# Mutating an antibody Fv against a DUF2185 domain-containing protein

Target, a DUF2185 domain-containing protein from Nitrospirota: MHTWQFKEDRNLAVFCLRSIVKAGAVSLYGSHDSEDGMWQFLDGTEPTEPNAMIISLGEVVDLDPTVVELAGLPPGWYTMRSSRNDEWVFRKTERAGA

Starting Fv, with heavy and light chains each numbered sequentially: VH: DVHLQESGPGLVKPSQSLSLTCYVTGYSITRKRLWTWIRQFPGNKLEWMGYIFKIGIAFYNPSLKNRISITRDTSKNQFFLKLNSVTAEDTASYYCAAGGYERAFGAYYWGQGTTLTVSS VL: QIVLTQSPAIMSASPGEKVTLTCSASSTISSAFLYWYQQKPGSSPKLWIYSTDELESGVPARFSGSGSGTSYSLTISSLEAEDGASYFCHQGSGNILTFGGGTKLEIK

Co-folded model of the target and the binder:
Amino acid sequence: MHTWQFKEDRNLAVFCLRSIVKAGAVSLYGSHDSEDGMWQFLDGTEPTEPNAMIISLGEVVDLDPTVVELAGLPPGWYTMRSSRNDEWVFRKTERAGA
Amino acid sequence: DVHLQESGPGLVKPSQSLSLTCYVTGYSITRKRLWTWIRQFPGNKLEWMGYIFKIGIAFYNPSLKNRISITRDTSKNQFFLKLNSVTAEDTASYYCAAGGYERAFGAYYWGQGTTLTVSS
Amino acid sequence: QIVLTQSPAIMSASPGEKVTLTCSASSTISSAFLYWYQQKPGSSPKLWIYSTDELESGVPARFSGSGSGTSYSLTISSLEAEDGASYFCHQGSGNILTFGGGTKLEIK
């Protein structure tokens, strides 16, 4: 059973995609904004108005427990993986979010 | 110490467009808030109209689809509502509101509201 | 679109009574995004309860929220005269926010 490791509450609103939440797409990208602390969980595509979705952090982790491994991602960093079975790779965001 | 205030015309004729401005002070609209429009009809029923998120993506009530636009001007720290093709059914008090990530969609900050009447 | 039903539209109760207001959803909603607002005449709504059971700052401890799935409630353990107001539930599942029709609580 996965232990909650995020500093943030399960009820925190986070940015995600309808494709991940509704259609089984895999979370392949995560970021933690340096300015406002916002978490994003994406499938490697850019968000669009039809595909963008806000859900709770708890719901994201319930859909994919491996996302809890991102709890240590510092603000101003992002992470990627190639597939559900690959390890997350953490990188510092050099281009401030636009 | 966030303050919101609506501004708009008060009276609009049927088939015209409604345009409202929300003036935001004490906080940047590019930060942690969901910047929201809500209206309240005669008889007190509340309707969420839409919100704009910090990166400029807007989310709308499907019942208003094709008539509504929510935009912002970050240089003025303002966000806007445009509602096209209004009818008498759009007569309501209009509020701008803001939630935060800690409250998610819960609107903690509200403007005082502005009444809009749609009449010939 | 998820419909929130609050019945009855008007409820009367006396000071000291326990009052429970209900909010039923047409399908399962996220309890993380279930809210209650209090509104008094002439004022904007005020966020009262968030995430189903979290009291907003300044809300008296006699208020509580509960529920899950499609059934939610706001309870006042011992009604006070100042609690007379309209109470609205609100939800944000799927990013399509909806309000209940409200219950007006009148103090006898």

Every structure and binding effect described here is a computational prediction, not a measurement.

## Round 1

Heavy K54N+Y101L probably binds about as well as the starting design, which remains the best design so far. In CDR-H2, heavy K54 lies against target D36 and M38 and forms a salt bridge with D36, whereas asparagine keeps only a hydrogen bond to D36. In CDR-H3, leucine gives up the contact of heavy Y101 with target M38 but reaches L12 and makes a backbone hydrogen bond with A13. The losses and gains may cancel.

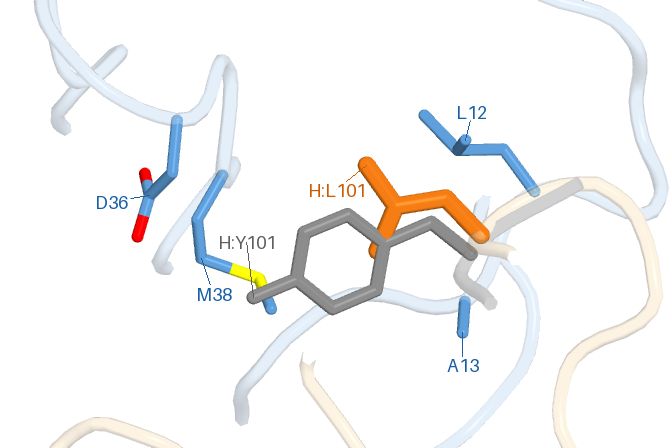
Heavy Y101L near target L12, A13, D36 and M38, with the old side chain in gray, the new one in orange and target residues in blue. In every panel, a dashed line is a polar contact in that particular model; only those that persist from model to model count as bonds in the text.

## Round 2

Relative to the best design so far, heavy F53P+F59I with light F33Q seems to disfavor complex formation and is dropped. Heavy F53 normally rests on target F15, M38 and I54, heavy F59 on target A52, and light F33 on target I55 and S56. The variant cannot be placed reliably on the target. Removing these aromatic rings plausibly strips away hydrophobic contact, though their individual shares are unknown.

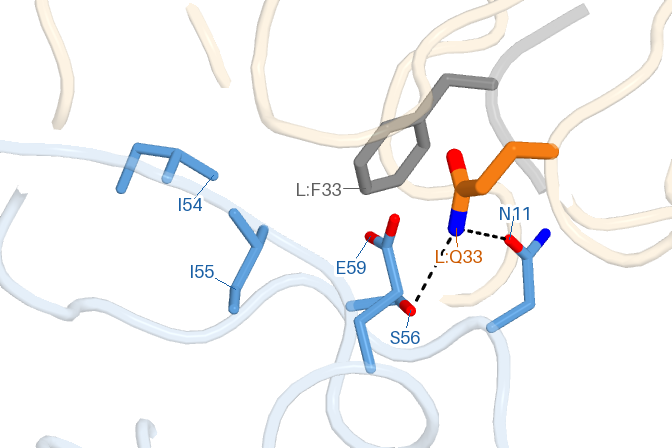
Light F33Q with target N11, I54, I55, S56 and E59.

## Round 3

The variant with heavy K54D+Y60T and light A32T should bind less tightly than the best design so far and is set aside. Its binding mode is uncertain. Aspartate at heavy 54 would put a negative charge where lysine pairs with target D36, so repulsion is a reasonable suspect. However, heavy Y60, which grazes target E49, and light A32, which sits against target N11, change at the same time.

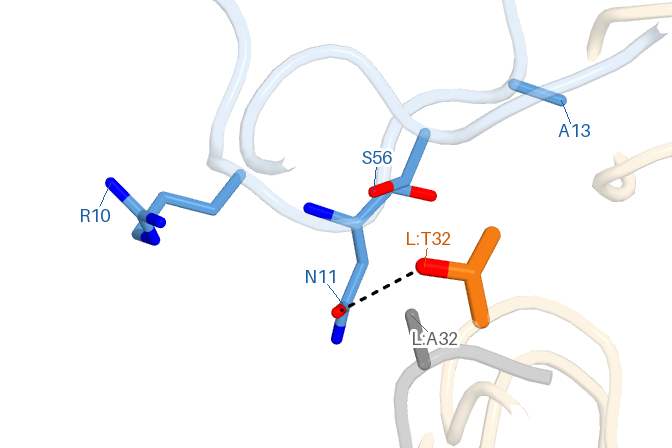
Light A32T with target R10, N11, A13 and S56.

## Round 4

With heavy Y60N+Y101V, predicted binding comes out stronger, and this becomes the best design so far. The tyrosines had offered a marginal contact with target E49 and a firmer one with M38, respectively. Neither replacement touches the target consistently here, so the contacts do not explain the gain, and neither mutation can be credited alone.

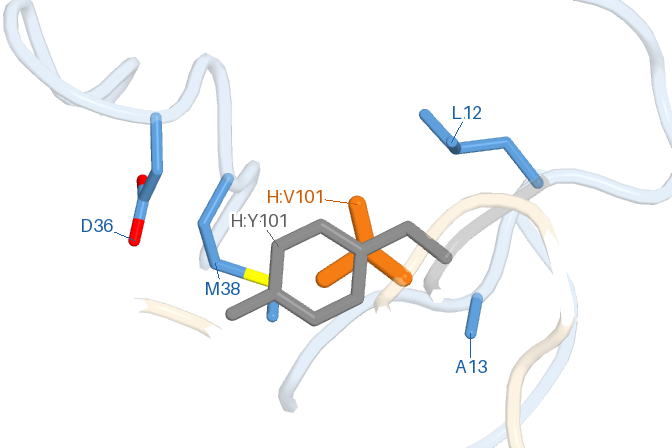
Heavy Y101V with target L12, A13, D36 and M38.

## Round 5

With heavy F105Y, modelled binding suffers, so phenylalanine stays. Both rings lie against target I54 from CDR-H3, but the surroundings shift. Heavy I57 loses target A52, and light N95 stops packing against target I54 while gaining a hydrogen bond to the A52 backbone. The added hydroxyl may fit poorly in this hydrophobic patch and displace its neighbors.

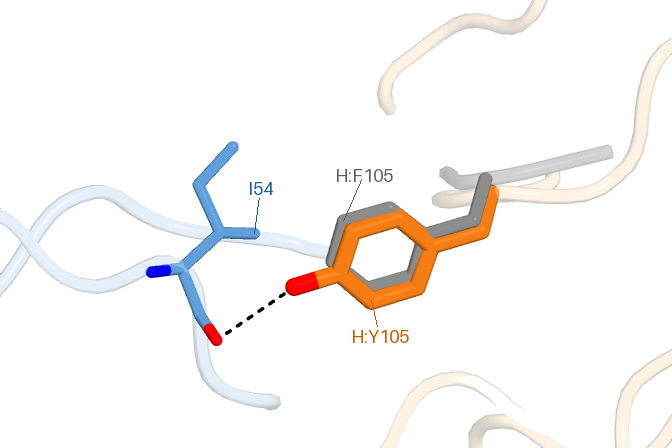
Heavy F105Y beside target I54.

## Round 6

Introducing heavy I57L should make no real difference to binding, and the best design so far is unchanged. In CDR-H2, isoleucine covers target P47, T48, E49 and A52, while leucine keeps E49 and otherwise turns to F15. This site appears to accept either branching pattern in a hydrophobic side chain of this size.

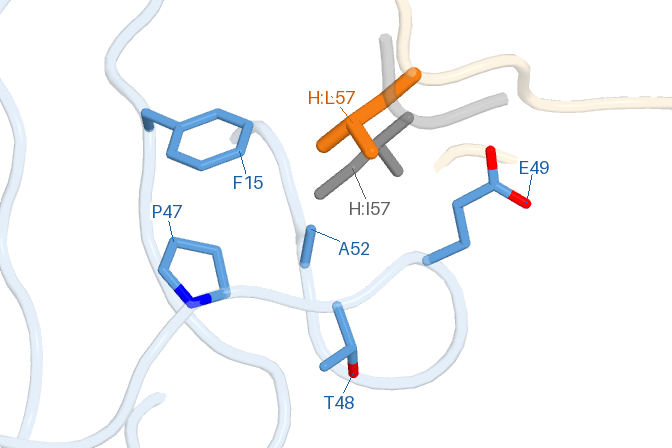
Heavy I57L with target F15, P47, T48, E49 and A52.

## Round 7

Heavy Y51H is probably indistinguishable from the best design so far and is not carried forward. The CDR-H2 tyrosine leans on target I54, while the smaller histidine makes no lasting contact. That interaction seems dispensable, perhaps because heavy F53 and F105 also cover target I54.

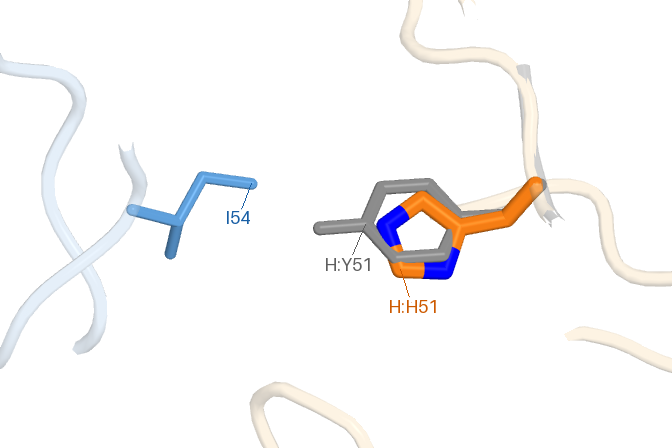
Heavy Y51H beside target I54.

## Round 8

Relative to the best design so far, heavy V101F with light A32T+N95D seems to strongly disfavor complex formation and is discarded. No dependable bound arrangement emerges. In CDR-L3, light N95 had touched target M53 and I54 and hydrogen-bonded to the I54 backbone. Aspartate adds a charge and lacks the amide donor, which could matter there. Added bulk at heavy 101, or at light 32 beside target N11, may also contribute.

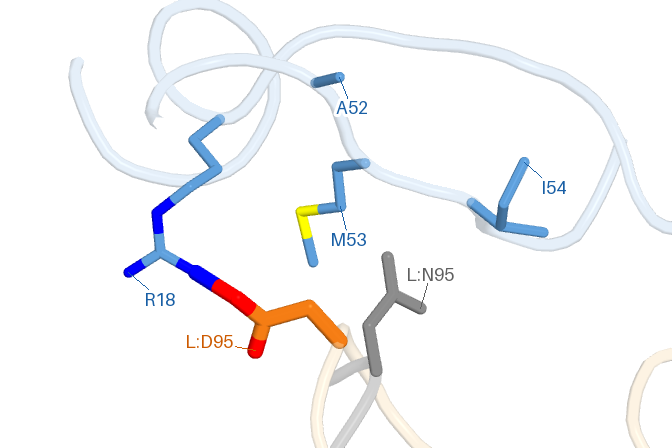
Light N95D with target R18, A52, M53 and I54.

## Round 9

The light G94I variant should bind less tightly than the best design so far, so glycine is retained. Glycine only brushes target R18 and M53, yet with isoleucine the complex can no longer be modelled with confidence. CDR-L3 may need glycine's backbone freedom, or may lie too close to the target to fit a branched side chain.

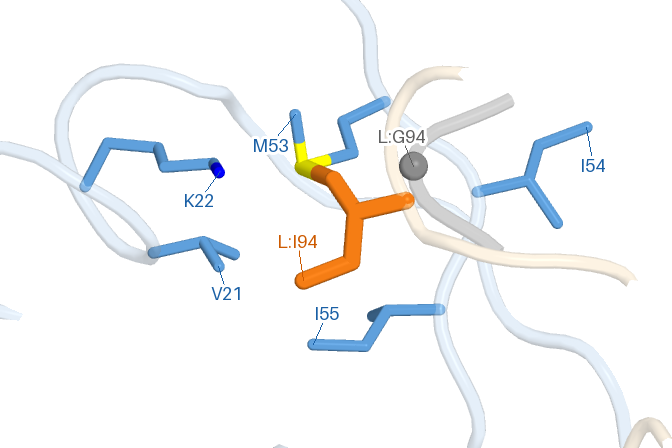
Light G94I with target V21, K22, M53, I54 and I55.

## Round 10

With heavy R33V, computed binding comes out stronger, giving a new best design so far. Neither residue at this CDR-H1 position contacts the target steadily in this comparison, although light F33 gains a contact with target A13. The benefit is probably indirect, perhaps from the loops settling differently once the long, charged arginine is gone.

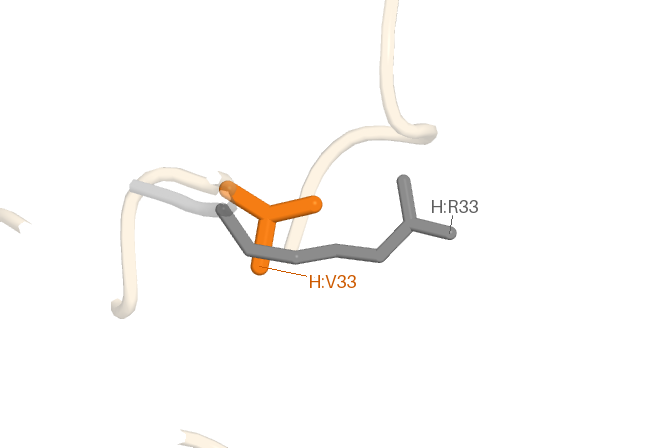
Heavy R33V, with no target residue near enough to be drawn.

## Round 11

For light N95T, predicted binding suffers, and the mutation is left out. Asparagine now hydrogen-bonds to the backbone of target A52 and I54 and rests against M53. The shorter threonine bonds to target R18 instead, while light G94 loses its own backbone bond to R18. Heavy F105 picks up target A13, but in this background that apparently does not repay the lost hydrogen bonds.

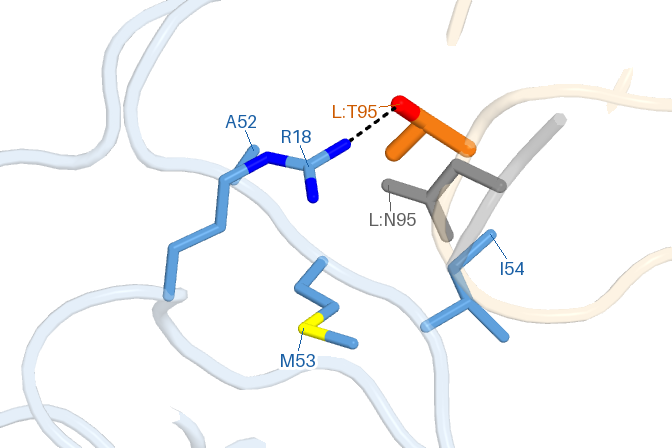
Light N95T with target R18, A52, M53 and I54.

## Round 12

Adding heavy I57R+N60H and light A32Y should make binding much weaker, and the best design so far stands. The variant finds no convincing position on the target. Arginine replaces a hydrophobic contact with target P47 and E49, and tyrosine may crowd target N11 where alanine fits. Heavy N60 only skims target E49, but the cost cannot be divided among these mutations.

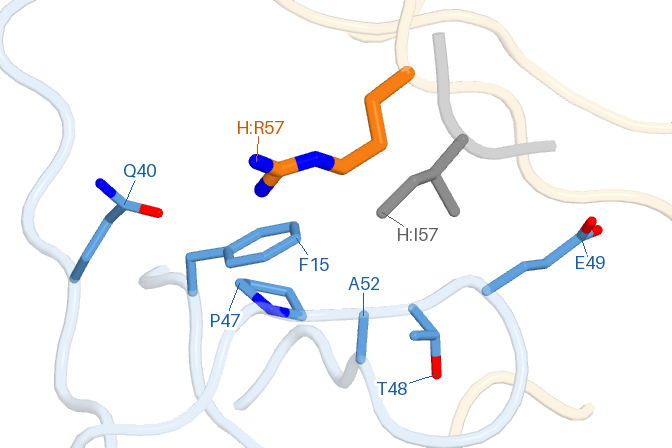
Heavy I57R with target F15, Q40, P47, T48, E49 and A52.

## Round 13

Heavy N60Q with light S30G is probably a looser binder than the best design so far and is not kept. In CDR-L1, glycine removes the serine hydroxyl and its hydrogen bond to target E59. Glutamine at heavy 60 loses a faint contact with target E49. The missing hydrogen bond is the more obvious explanation, although it is not tested separately.

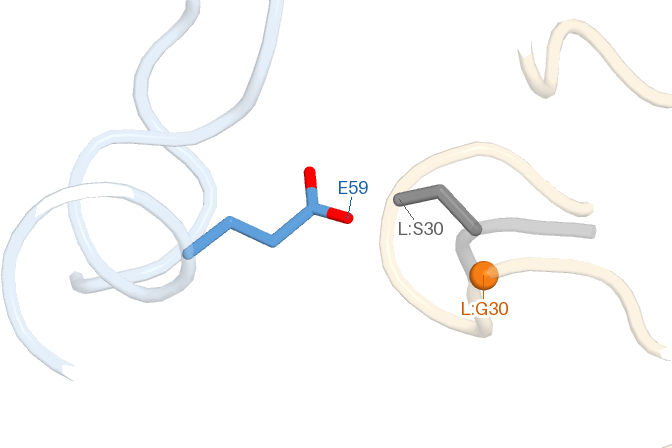
Light S30G beside target E59.

## Round 14

Relative to the best design so far, heavy A104W seems to disfavor complex formation sharply and is rejected. The CDR-H3 alanine only just reaches target A13, whereas tryptophan presses against both A13 and M38. More contact evidently need not help: the large indole may strain the loop or disturb the fit around it.

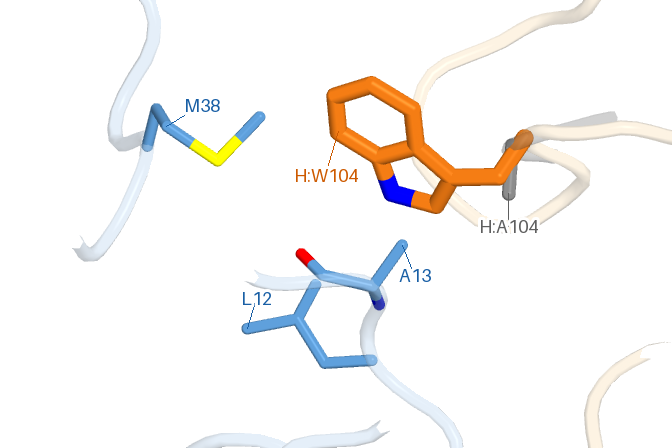
Heavy A104W with target L12, A13 and M38.

## Round 15

The variant with heavy Y51E and light A32Y+N95Y should bind far less tightly than the best design so far and is abandoned. Its placement is unreliable. Glutamate brings a charge near hydrophobic target I54, and tyrosine at light 32 adds bulk beside target N11. Tyrosine at light 95 replaces the amide that bonds to the backbone of target A52 and I54. Any of these could be responsible.

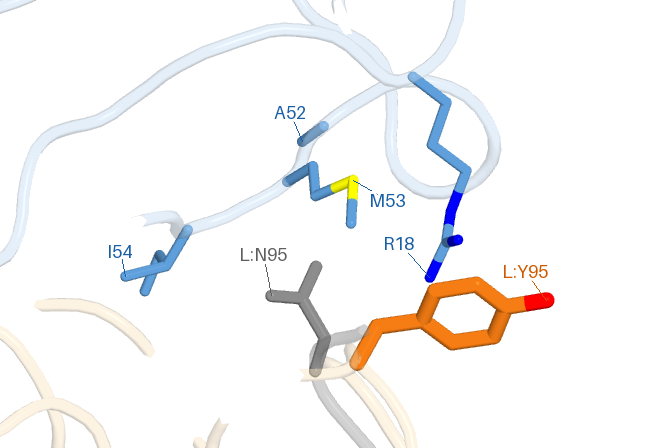
Light N95Y, with the variant laid onto the earlier design's pose, near target R18, A52, M53 and I54.

## Round 16

With heavy K32F+I57L+A104S, modelled binding comes out stronger, making this the best design so far. Serine at heavy 104 hydrogen-bonds to the backbone of target N11, adding a polar interaction with little bulk. Heavy L57 keeps target P47 and trades E49 for T48. Heavy F32 only grazes target D36, where lysine had covered D36 and M38.

Nearby, heavy T30 gains a hydrogen bond to target E35, heavy V33 meets target D36, and heavy I55 reaches target P47. Since I57L was neutral alone, the other mutations or the combination may account for the gain.

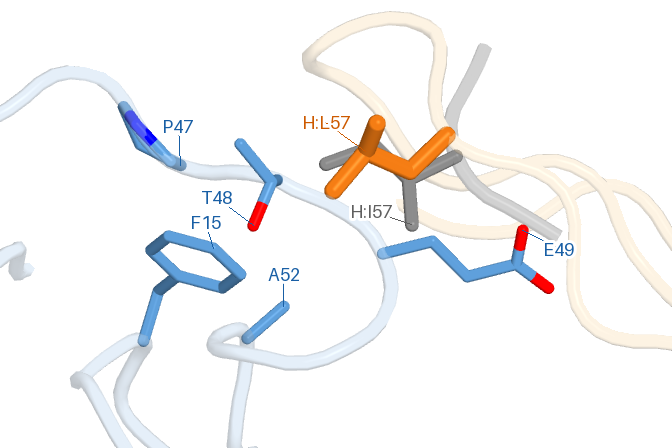
Heavy I57L with target F15, P47, T48, E49 and A52.

## Round 17

For heavy A58T+A107I with light N95T, predicted binding improves, and all of these mutations are kept. Heavy T58 forms a hydrogen bond through its backbone to target E49, which alanine had scarcely reached. Heavy 107 has no persistent target contact before or after. Light T95 rests on target A52, giving up asparagine's hydrogen bonds and its contact with M53.

Light G94 now pairs backbone to backbone with target I54, and heavy S104 gains a bond to the backbone of target A13, while heavy Y51 loses target I54. These new bonds may offset the lost ones. Light N95T was unfavorable alone in round 11, so either its effect depends on context or the accompanying mutations outweigh it.

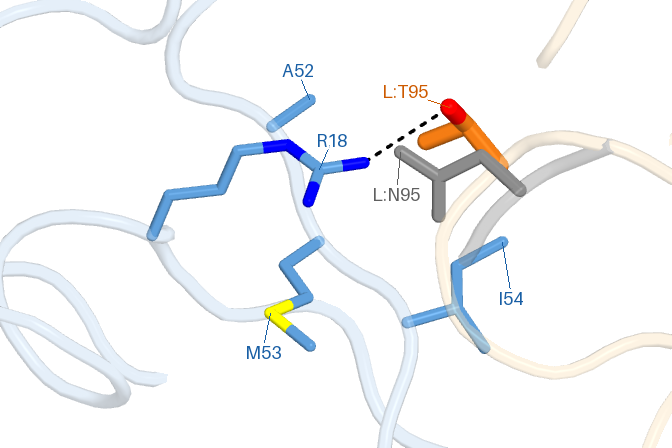
Light N95T with target R18, A52, M53 and I54.

## The final design and what the target wants

The best design overall comes from round 17. It carries heavy K32F+R33V+I57L+A58T+Y60N+Y101V+A104S+A107I and light N95T, has a confidently modelled interface, and is predicted to bind far better than the start.

Final sequence: VH: DVHLQESGPGLVKPSQSLSLTCYVTGYSITRFVLWTWIRQFPGNKLEWMGYIFKIGLTFNNPSLKNRISITRDTSKNQFFLKLNSVTAEDTASYYCAAGGVERSFGIYYWGQGTTLTVSS VL: QIVLTQSPAIMSASPGEKVTLTCSASSTISSAFLYWYQQKPGSSPKLWIYSTDELESGVPARFSGSGSGTSYSLTISSLEAEDGASYFCHQGSGTILTFGGGTKLEIK

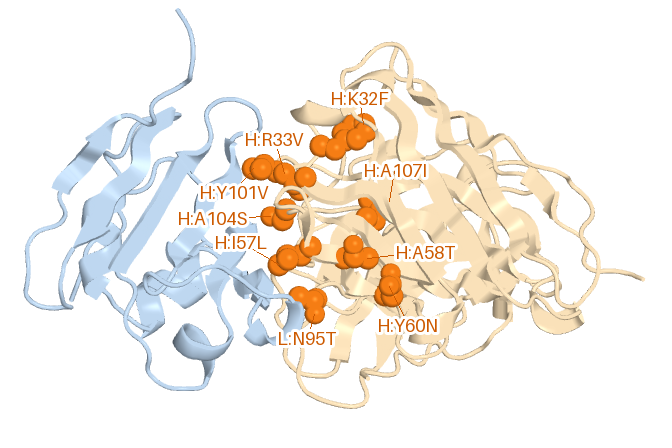
The whole final complex, with the target in pale blue, the binder in pale orange and side chains that differ from the start as orange spheres.

The predictions favor hydrophobic cover over target F15, M38 and I54 and their neighbors. Phenylalanines at heavy 53, 59 and 105 and light 33 supply much of it, though only heavy 105 is tested alone. Aliphatic side chains complete the cover: heavy I55 and L57 near target P47, and heavy V33 and V101, which both reach target M38 in the final model.

Around this patch, the models favor lysine at heavy 54 facing target D33 and D36, although asparagine is tolerated in one combination. Small hydroxyl side chains suit heavy 30, by target E35, and heavy 104, by the backbone of target N11 and A13. Backbone hydrogen bonds from heavy T58 to target E49 and from light G94 to target I54 secure the edge. Light 95 takes asparagine or threonine depending on its surroundings.

The clearest changes to avoid, according to the predictions, are a large side chain at heavy 104, a branched one in place of light G94 and a hydroxyl on heavy F105. Enlarging light A32, putting charges at heavy 51 or 57, placing an acid at heavy 54 or light 95, and removing the light S30 hydroxyl also look unfavorable, but that evidence comes only from combined mutations.